Biochemist: The target is a DUF1400 domain-containing protein from Cyanophyceae: MKYSKTLHLSLMLAIAATLTTSLASAQESASSAPGASNSAAALVKNHEKSSQQELDAFFSSEYTYWDAAVLADYWGASLEETKARMGRKLLWGPADVAILEQFLLDARLDAIATADELEFYRDSSYSYDDAVMLAEFWGDASPYDAKLRIESNLIMGNADEIATALQLAQP

The starting minibinder is: MSERREELLAAGRAVLERQRRASGGKSDDPRFERKVALFLMEVLRSGVEPGEPSEYSLEEAVEVVREALRRVREEEEA

Computed backbone of the complex, before any changes:
Amino acid sequence: MKYSKTLHLSLMLAIAATLTTSLASAQESASSAPGASNSAAALVKNHEKSSQQELDAFFSSEYTYWDAAVLADYWGASLEETKARMGRKLLWGPADVAILEQFLLDARLDAIATADELEFYRDSSYSYDDAVMLAEFWGDASPYDAKLRIESNLIMGNADEIATALQLAQP
Amino acid sequence: MSERREELLAAGRAVLERQRRASGGKSDDPRFERKVALFLMEVLRSGVEPGEPSEYSLEEAVEVVREALRRVREEEEA
Repeated sequence: MKYSKTLHLSLMLAIAATLTTSLASAQESASSAPGASNSAAALVKNHEKSSQQELDAFFSSEYTYWDAAVLADYWGASLEETKARMGRKLLWGPADVAILEQFLLDARLDAIATADELEFYRDSSYSYDDAVMLAEFWGDASPYDAKLRIESNLIMGNADEIATALQLAQP
Repeated sequence: MSERREELLAAGRAVLERQRRASGGKSDDPRFERKVALFLMEVLRSGVEPGEPSEYSLEEAVEVVREALRRVREEEEA
């Protein structure tokens, strides 16, 4: 895994940040555990302090909206908190980016394991008509199989391949 | 350095307990230990200066988490 090597999005200038996140009650924000280290709890709290510099780092990076969405599920955090956390690792340097890459790898494995739920496809702007068109373009057996391919590509950081395919599939 | 290792185990246990609560108690999944180890490494990174290499590898963090989990399970059976 290489630092700062991410997929470039050429999908659209208005990144798919139109997705509305609503976390009515995020997972517990760290109830104390017996024998818990005060240092660990304090560090978690400090990590949740977002700053504009952290968000700017994320938005200047090659990480995509979908990378943040996949990690948000994995971390049990809001999308905004996740983007800031990714940005912090980028600002801190290669060792922290290496940990981010390991988190992202594990998060993708989790998401792939339940890809048949189509969580990220349903959160996308790809319609059923898009899936029909893509199934024909890709040679998939059904629009459902195209949805699964969309899902896998969103999870694995290949959203630009979907956008390209859809553009080529247009008459 | 046994004092350093006990501090590491204490940090690992704190992260483990948090993740066990978040997962609803799932503990036999091999990827769960790796997930906890990744969170432990993130916590350990906050204790070093930006730009410095990690003191511990992911494999070392996994070993700490396994030991912490073993101790927690023994306490639960007592």

Structural biologist: Every structure and binding change here comes from a computational model of the interface, not from measurement.

Biochemist: What does R34E do to the binder?

Structural biologist: Predicted binding is greatly reduced. R34, on the binder's second helix, hydrogen-bonds to target Q102 and forms a salt bridge with target D106. With glutamate, the model finds no reliable placement for the binder. Losing the positive partner for D106 is a likely cause, and the negative charge may add repulsion. The starting sequence remains the working design.

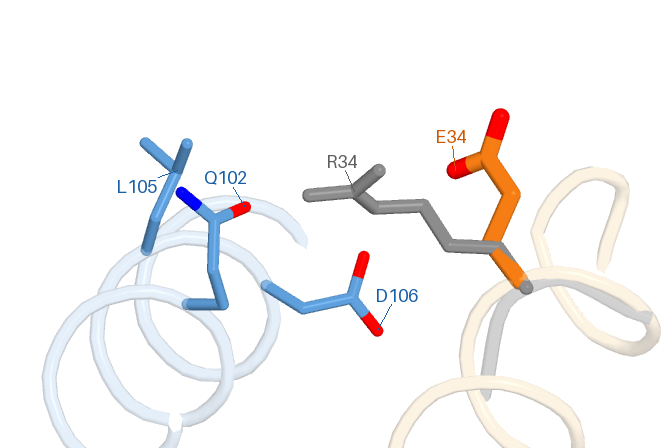
R34E near target Q102, L105 and D106, with the old side chain gray, the new one orange and target residues blue. Only one of the repeated predictions is pictured each time, with dashes for its possible hydrogen bonds; the description keeps to bonds found in a majority of the models.

Biochemist: What about R18M, in the first helix?

Structural biologist: Predicted binding is essentially unchanged. The arginine only grazes target E28 and S29. The binder shifts and methionine rests against target L13, a reasonable nonpolar pairing that brings no evident gain. R18 stays.

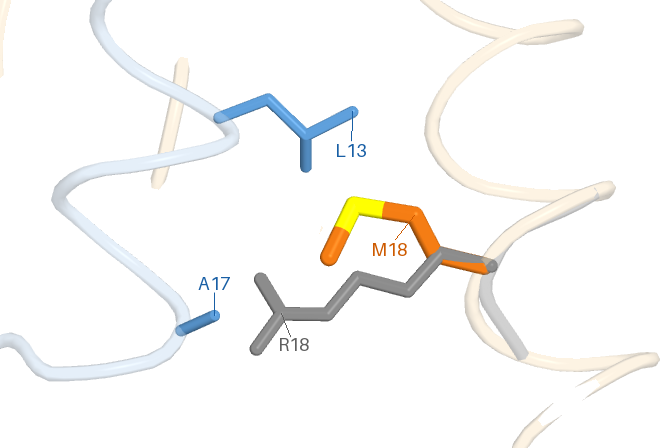
R18M with target L13 and A17.

Biochemist: And F39R, in the second helix?

Structural biologist: Predicted binding is improved. F39 lies against the target's aromatic Y74, W75 and F103, whereas arginine keeps only F103. The binder repositions, bringing its K35 against target D106 and adding packing between its R45 and target D96. Giving up aromatic contacts looks costly, so I infer that the new fit, or extra positive charge near an acidic surface, compensates. F39R enters the working design.

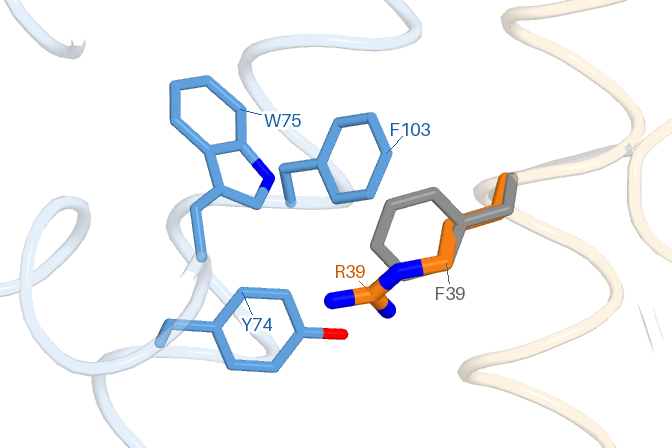
F39R beside target Y74, W75 and F103.

Biochemist: How does L38P fare on that background?

Structural biologist: The design is far less likely to bind, by the model. Binder L38 nestles against target Q102, F103 and D106, and with proline no convincing complex emerges. The leucine's nonpolar bulk is probably needed there, and proline may also distort the helix. Leucine is retained.

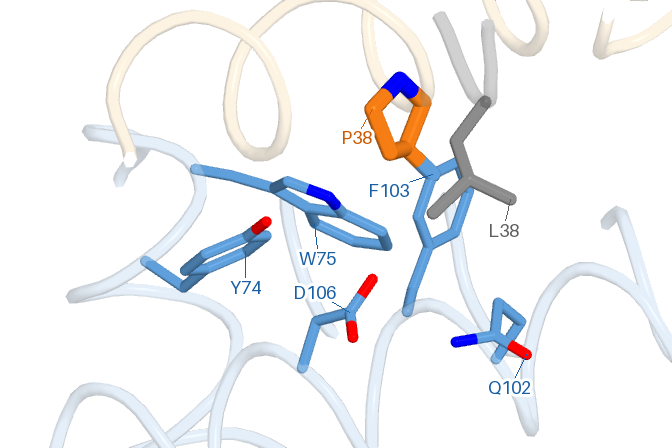
L38P facing target Y74, W75, Q102, F103 and D106.

Biochemist: What happens with V48P, in the loop after that helix?

Structural biologist: The predicted effect is strongly negative. Binder V48 only brushes target W92, yet the proline design has no dependable docked position. So light a contact doesn't explain the loss. Valine may help shape the loop, whose P50 and G51 also meet W92. The working design keeps V48.

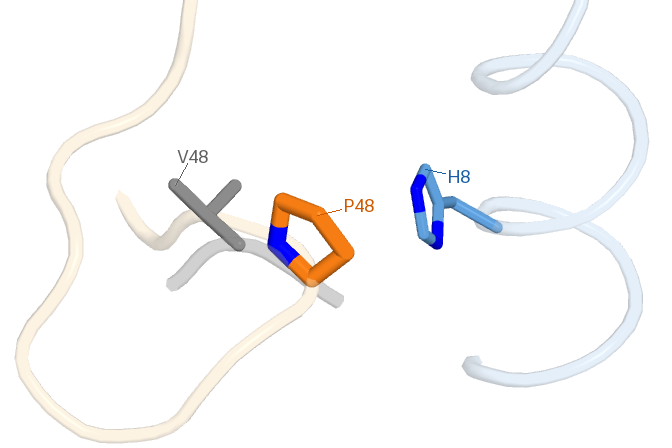
V48P with target H8.

Biochemist: And E52A, further along the loop?

Structural biologist: This design is more likely to bind, by the model. Glutamate and alanine both make only glancing contact with target A95, but the binder shifts and its V48 gains a backbone hydrogen bond to target W92. Removing the charged side chain may let the loop settle better, an indirect benefit. The working design now carries F39R+E52A.

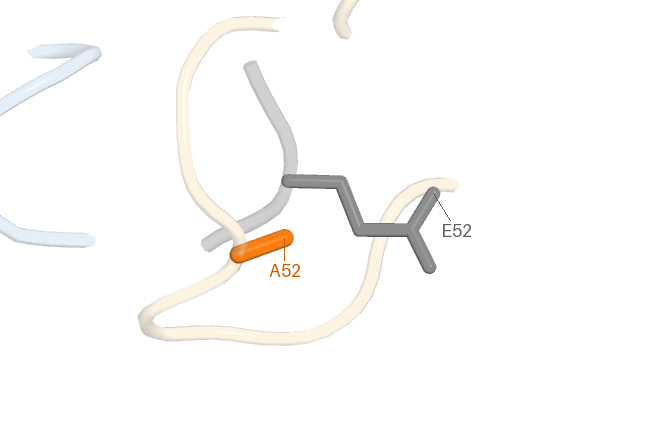
E52A, with no target residue close enough to be drawn.

Biochemist: What does R45M do?

Structural biologist: It sharply reduces predicted binding. R45, on the binder's second helix, makes a salt bridge with target D96 and leans on target I99. With methionine, the model cannot place the binder with any certainty. Methionine is long and flexible but uncharged, which suggests that nonpolar contact alone is insufficient here. R45 stays.

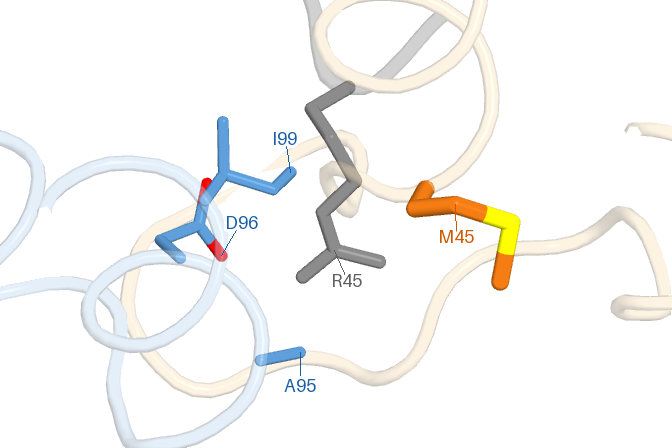
R45M near target A95, D96 and I99.

Biochemist: How about A10L, in the first helix?

Structural biologist: The predicted effect is about neutral. Binder A10 has no persistent contact with the target, and leucine just skims target L9 as the binder moves. The added bulk apparently finds little to grip, and the substitution is not carried forward.

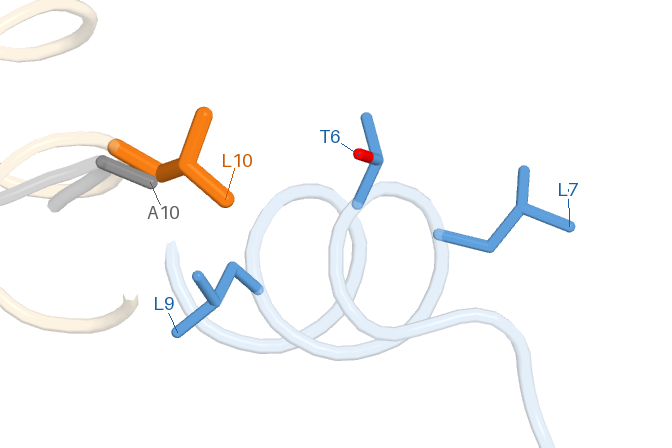
A10L with target T6, L7 and L9.

Biochemist: Back at position 34, what does R34L give?

Structural biologist: A design much less likely to bind, by the model, and with no trustworthy arrangement on the target. Leucine can supply neither arginine's hydrogen bond to target Q102 nor its salt bridge with D106. Since a neutral residue fares badly just as glutamate does, the loss of those interactions probably matters even without repulsion. Arginine remains.

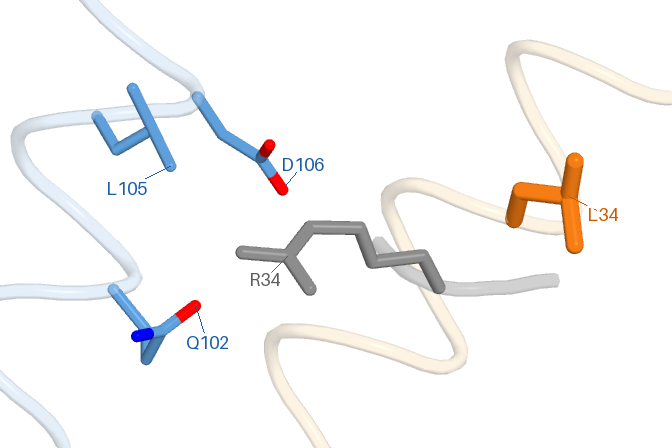
R34L near target Q102, L105 and D106.

Biochemist: What about P53R, in the binder's loop?

Structural biologist: Its predicted effect is heavily negative. P53 has only marginal contact with target A95, but arginine leaves the binder without a well-defined position. The contacts don't account for this, though proline's rigidity may hold the loop in a useful shape. The working design keeps P53.

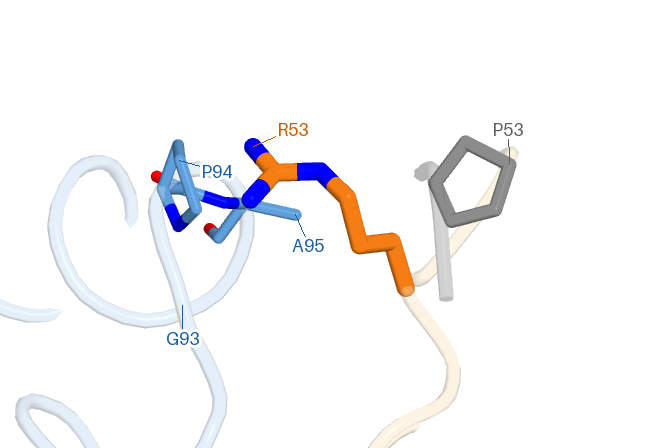
P53R near target G93, P94 and A95.

Biochemist: And G12N, in the first helix?

Structural biologist: Predicted binding is reduced. Binder G12 makes no lasting target contact, while asparagine comes just within reach of target A16 in a shifted complex. That offers no clear explanation, although the larger polar side chain may fit poorly within the binder itself. Glycine stays.

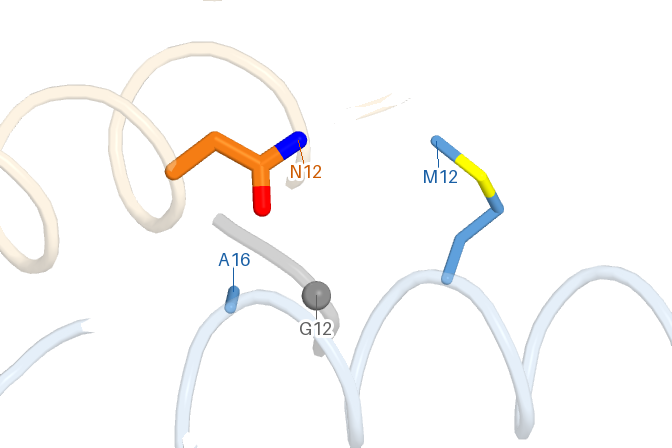
G12N with target M12 and A16.

Biochemist: How does R45H compare with the working design?

Structural biologist: It is far less likely to bind, by the model. Histidine still lies against target I99, but the salt bridge with D96 becomes a hydrogen bond. The binder also shifts, and its V48 loses the backbone hydrogen bond to target W92. Histidine is shorter and mostly neutral, so it seems a poor stand-in for arginine even while reaching the same partners. It is not adopted.

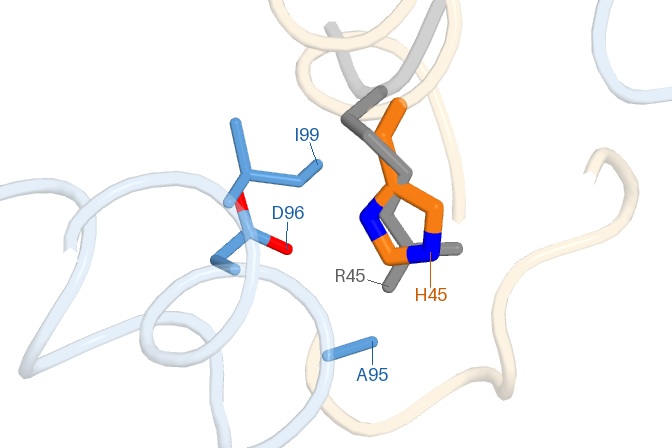
R45H beside target A95, D96 and I99.

Biochemist: And R45Y at the same position?

Structural biologist: Predicted binding is again greatly reduced, this time with no credible complex. Tyrosine offers a ring and a hydroxyl in place of arginine's packing on target I99 and ion pair with D96. Methionine, histidine and tyrosine all lack a dependable positive charge, which points to that charge as the key feature. R45 is retained.

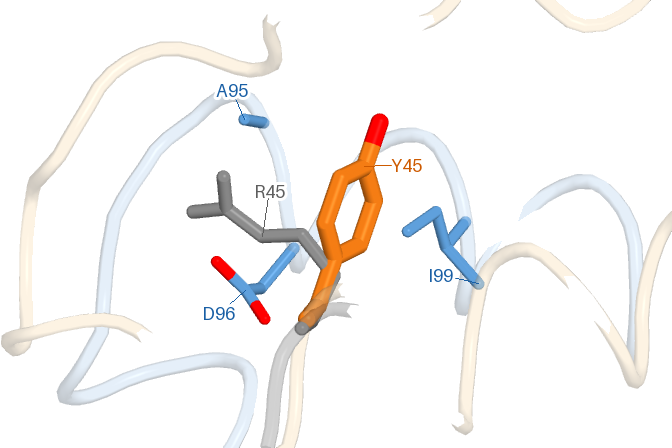
R45Y near target A95, D96 and I99.

Biochemist: What does L38T do in the second helix?

Structural biologist: It has a large negative predicted effect. In the working design L38 sits against target Q102 and F103, and with threonine the binder's placement becomes uncertain. Threonine is smaller, more polar and less suited to a helix. Like proline, it probably compromises both the packing and the helix presenting it, so L38 stays.

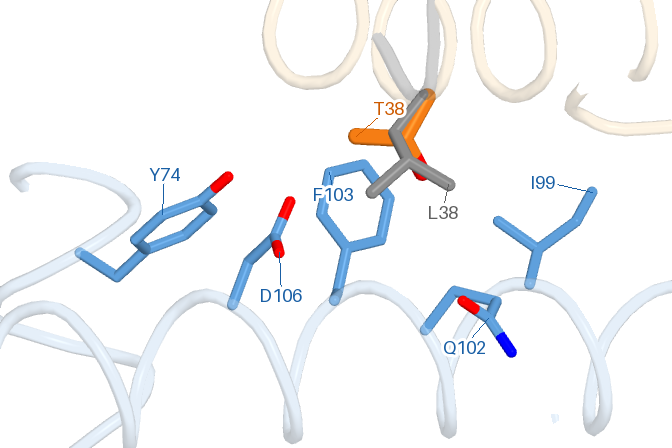
L38T facing target Y74, I99, Q102, F103 and D106.

Biochemist: And V48S, in the loop?

Structural biologist: The predicted effect is negative. Binder V48 has its backbone hydrogen bond to target W92, whereas serine retains only a faint contact with that residue. A side chain can influence a backbone bond by setting the local conformation. Together with the proline result, this suggests that valine helps position the loop, and it is kept.

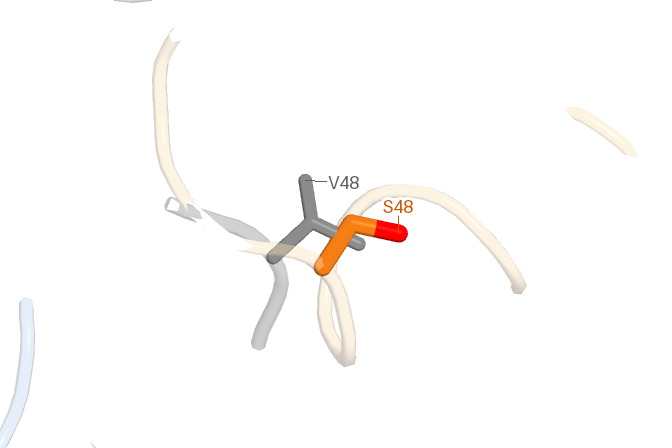
V48S, with no target residue close enough to be drawn.

Biochemist: Which design is best overall?

Structural biologist: The one with F39R+E52A. Its predicted binding is greatly improved over the start, and the model is confident in its interface.

Its sequence is: MSERREELLAAGRAVLERQRRASGGKSDDPRFERKVALRLMEVLRSGVEPGAPSEYSLEEAVEVVREALRRVREEEEA

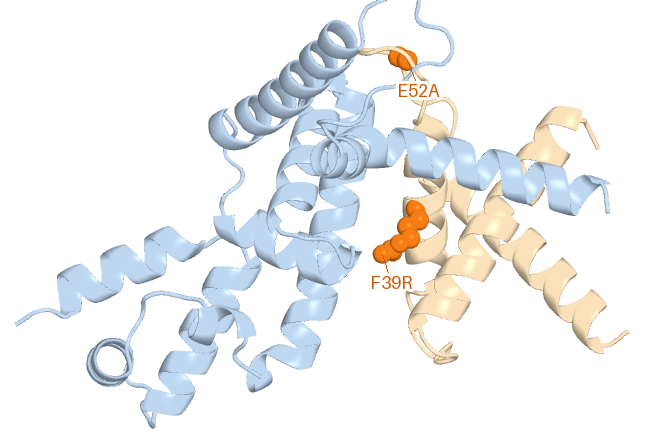
The whole final complex, with the target pale blue, the binder pale orange and the side chains of F39R+E52A as orange spheres.

Biochemist: What does this target want from a binder?

Structural biologist: The predictions favor a helix that presents positive side chains to the target's aspartates, with nonpolar packing between them. Binder R34 pairs with target D106 and hydrogen-bonds to Q102, binder R45 pairs with target D96, and binder L38 covers target Q102 and F103. Every replacement tried at these positions greatly reduces predicted binding. At binder position 39, arginine is preferred to phenylalanine, despite the aromatic target residues nearby.

Other contacts support the modelled interface, though no substitution tests them. Binder R31 forms salt bridges with target D106 and D110, binder K35 with target D110, and binder E42 with target R85 and K89. Binder M41 rests on target I99. Binder D29 lies near the similarly charged target D110, a possible liability.

The loop after the helix meets target W92 through P50 and the backbones of V48 and G51. There the predictions favor valine at 48, alanine over glutamate at 52 and proline at 53, while the first-helix substitutions offer no gain. They argue against removing the positive charge at 34 or 45, putting proline or a small polar residue at 38, and treating a loop residue as dispensable just because its own contact is light.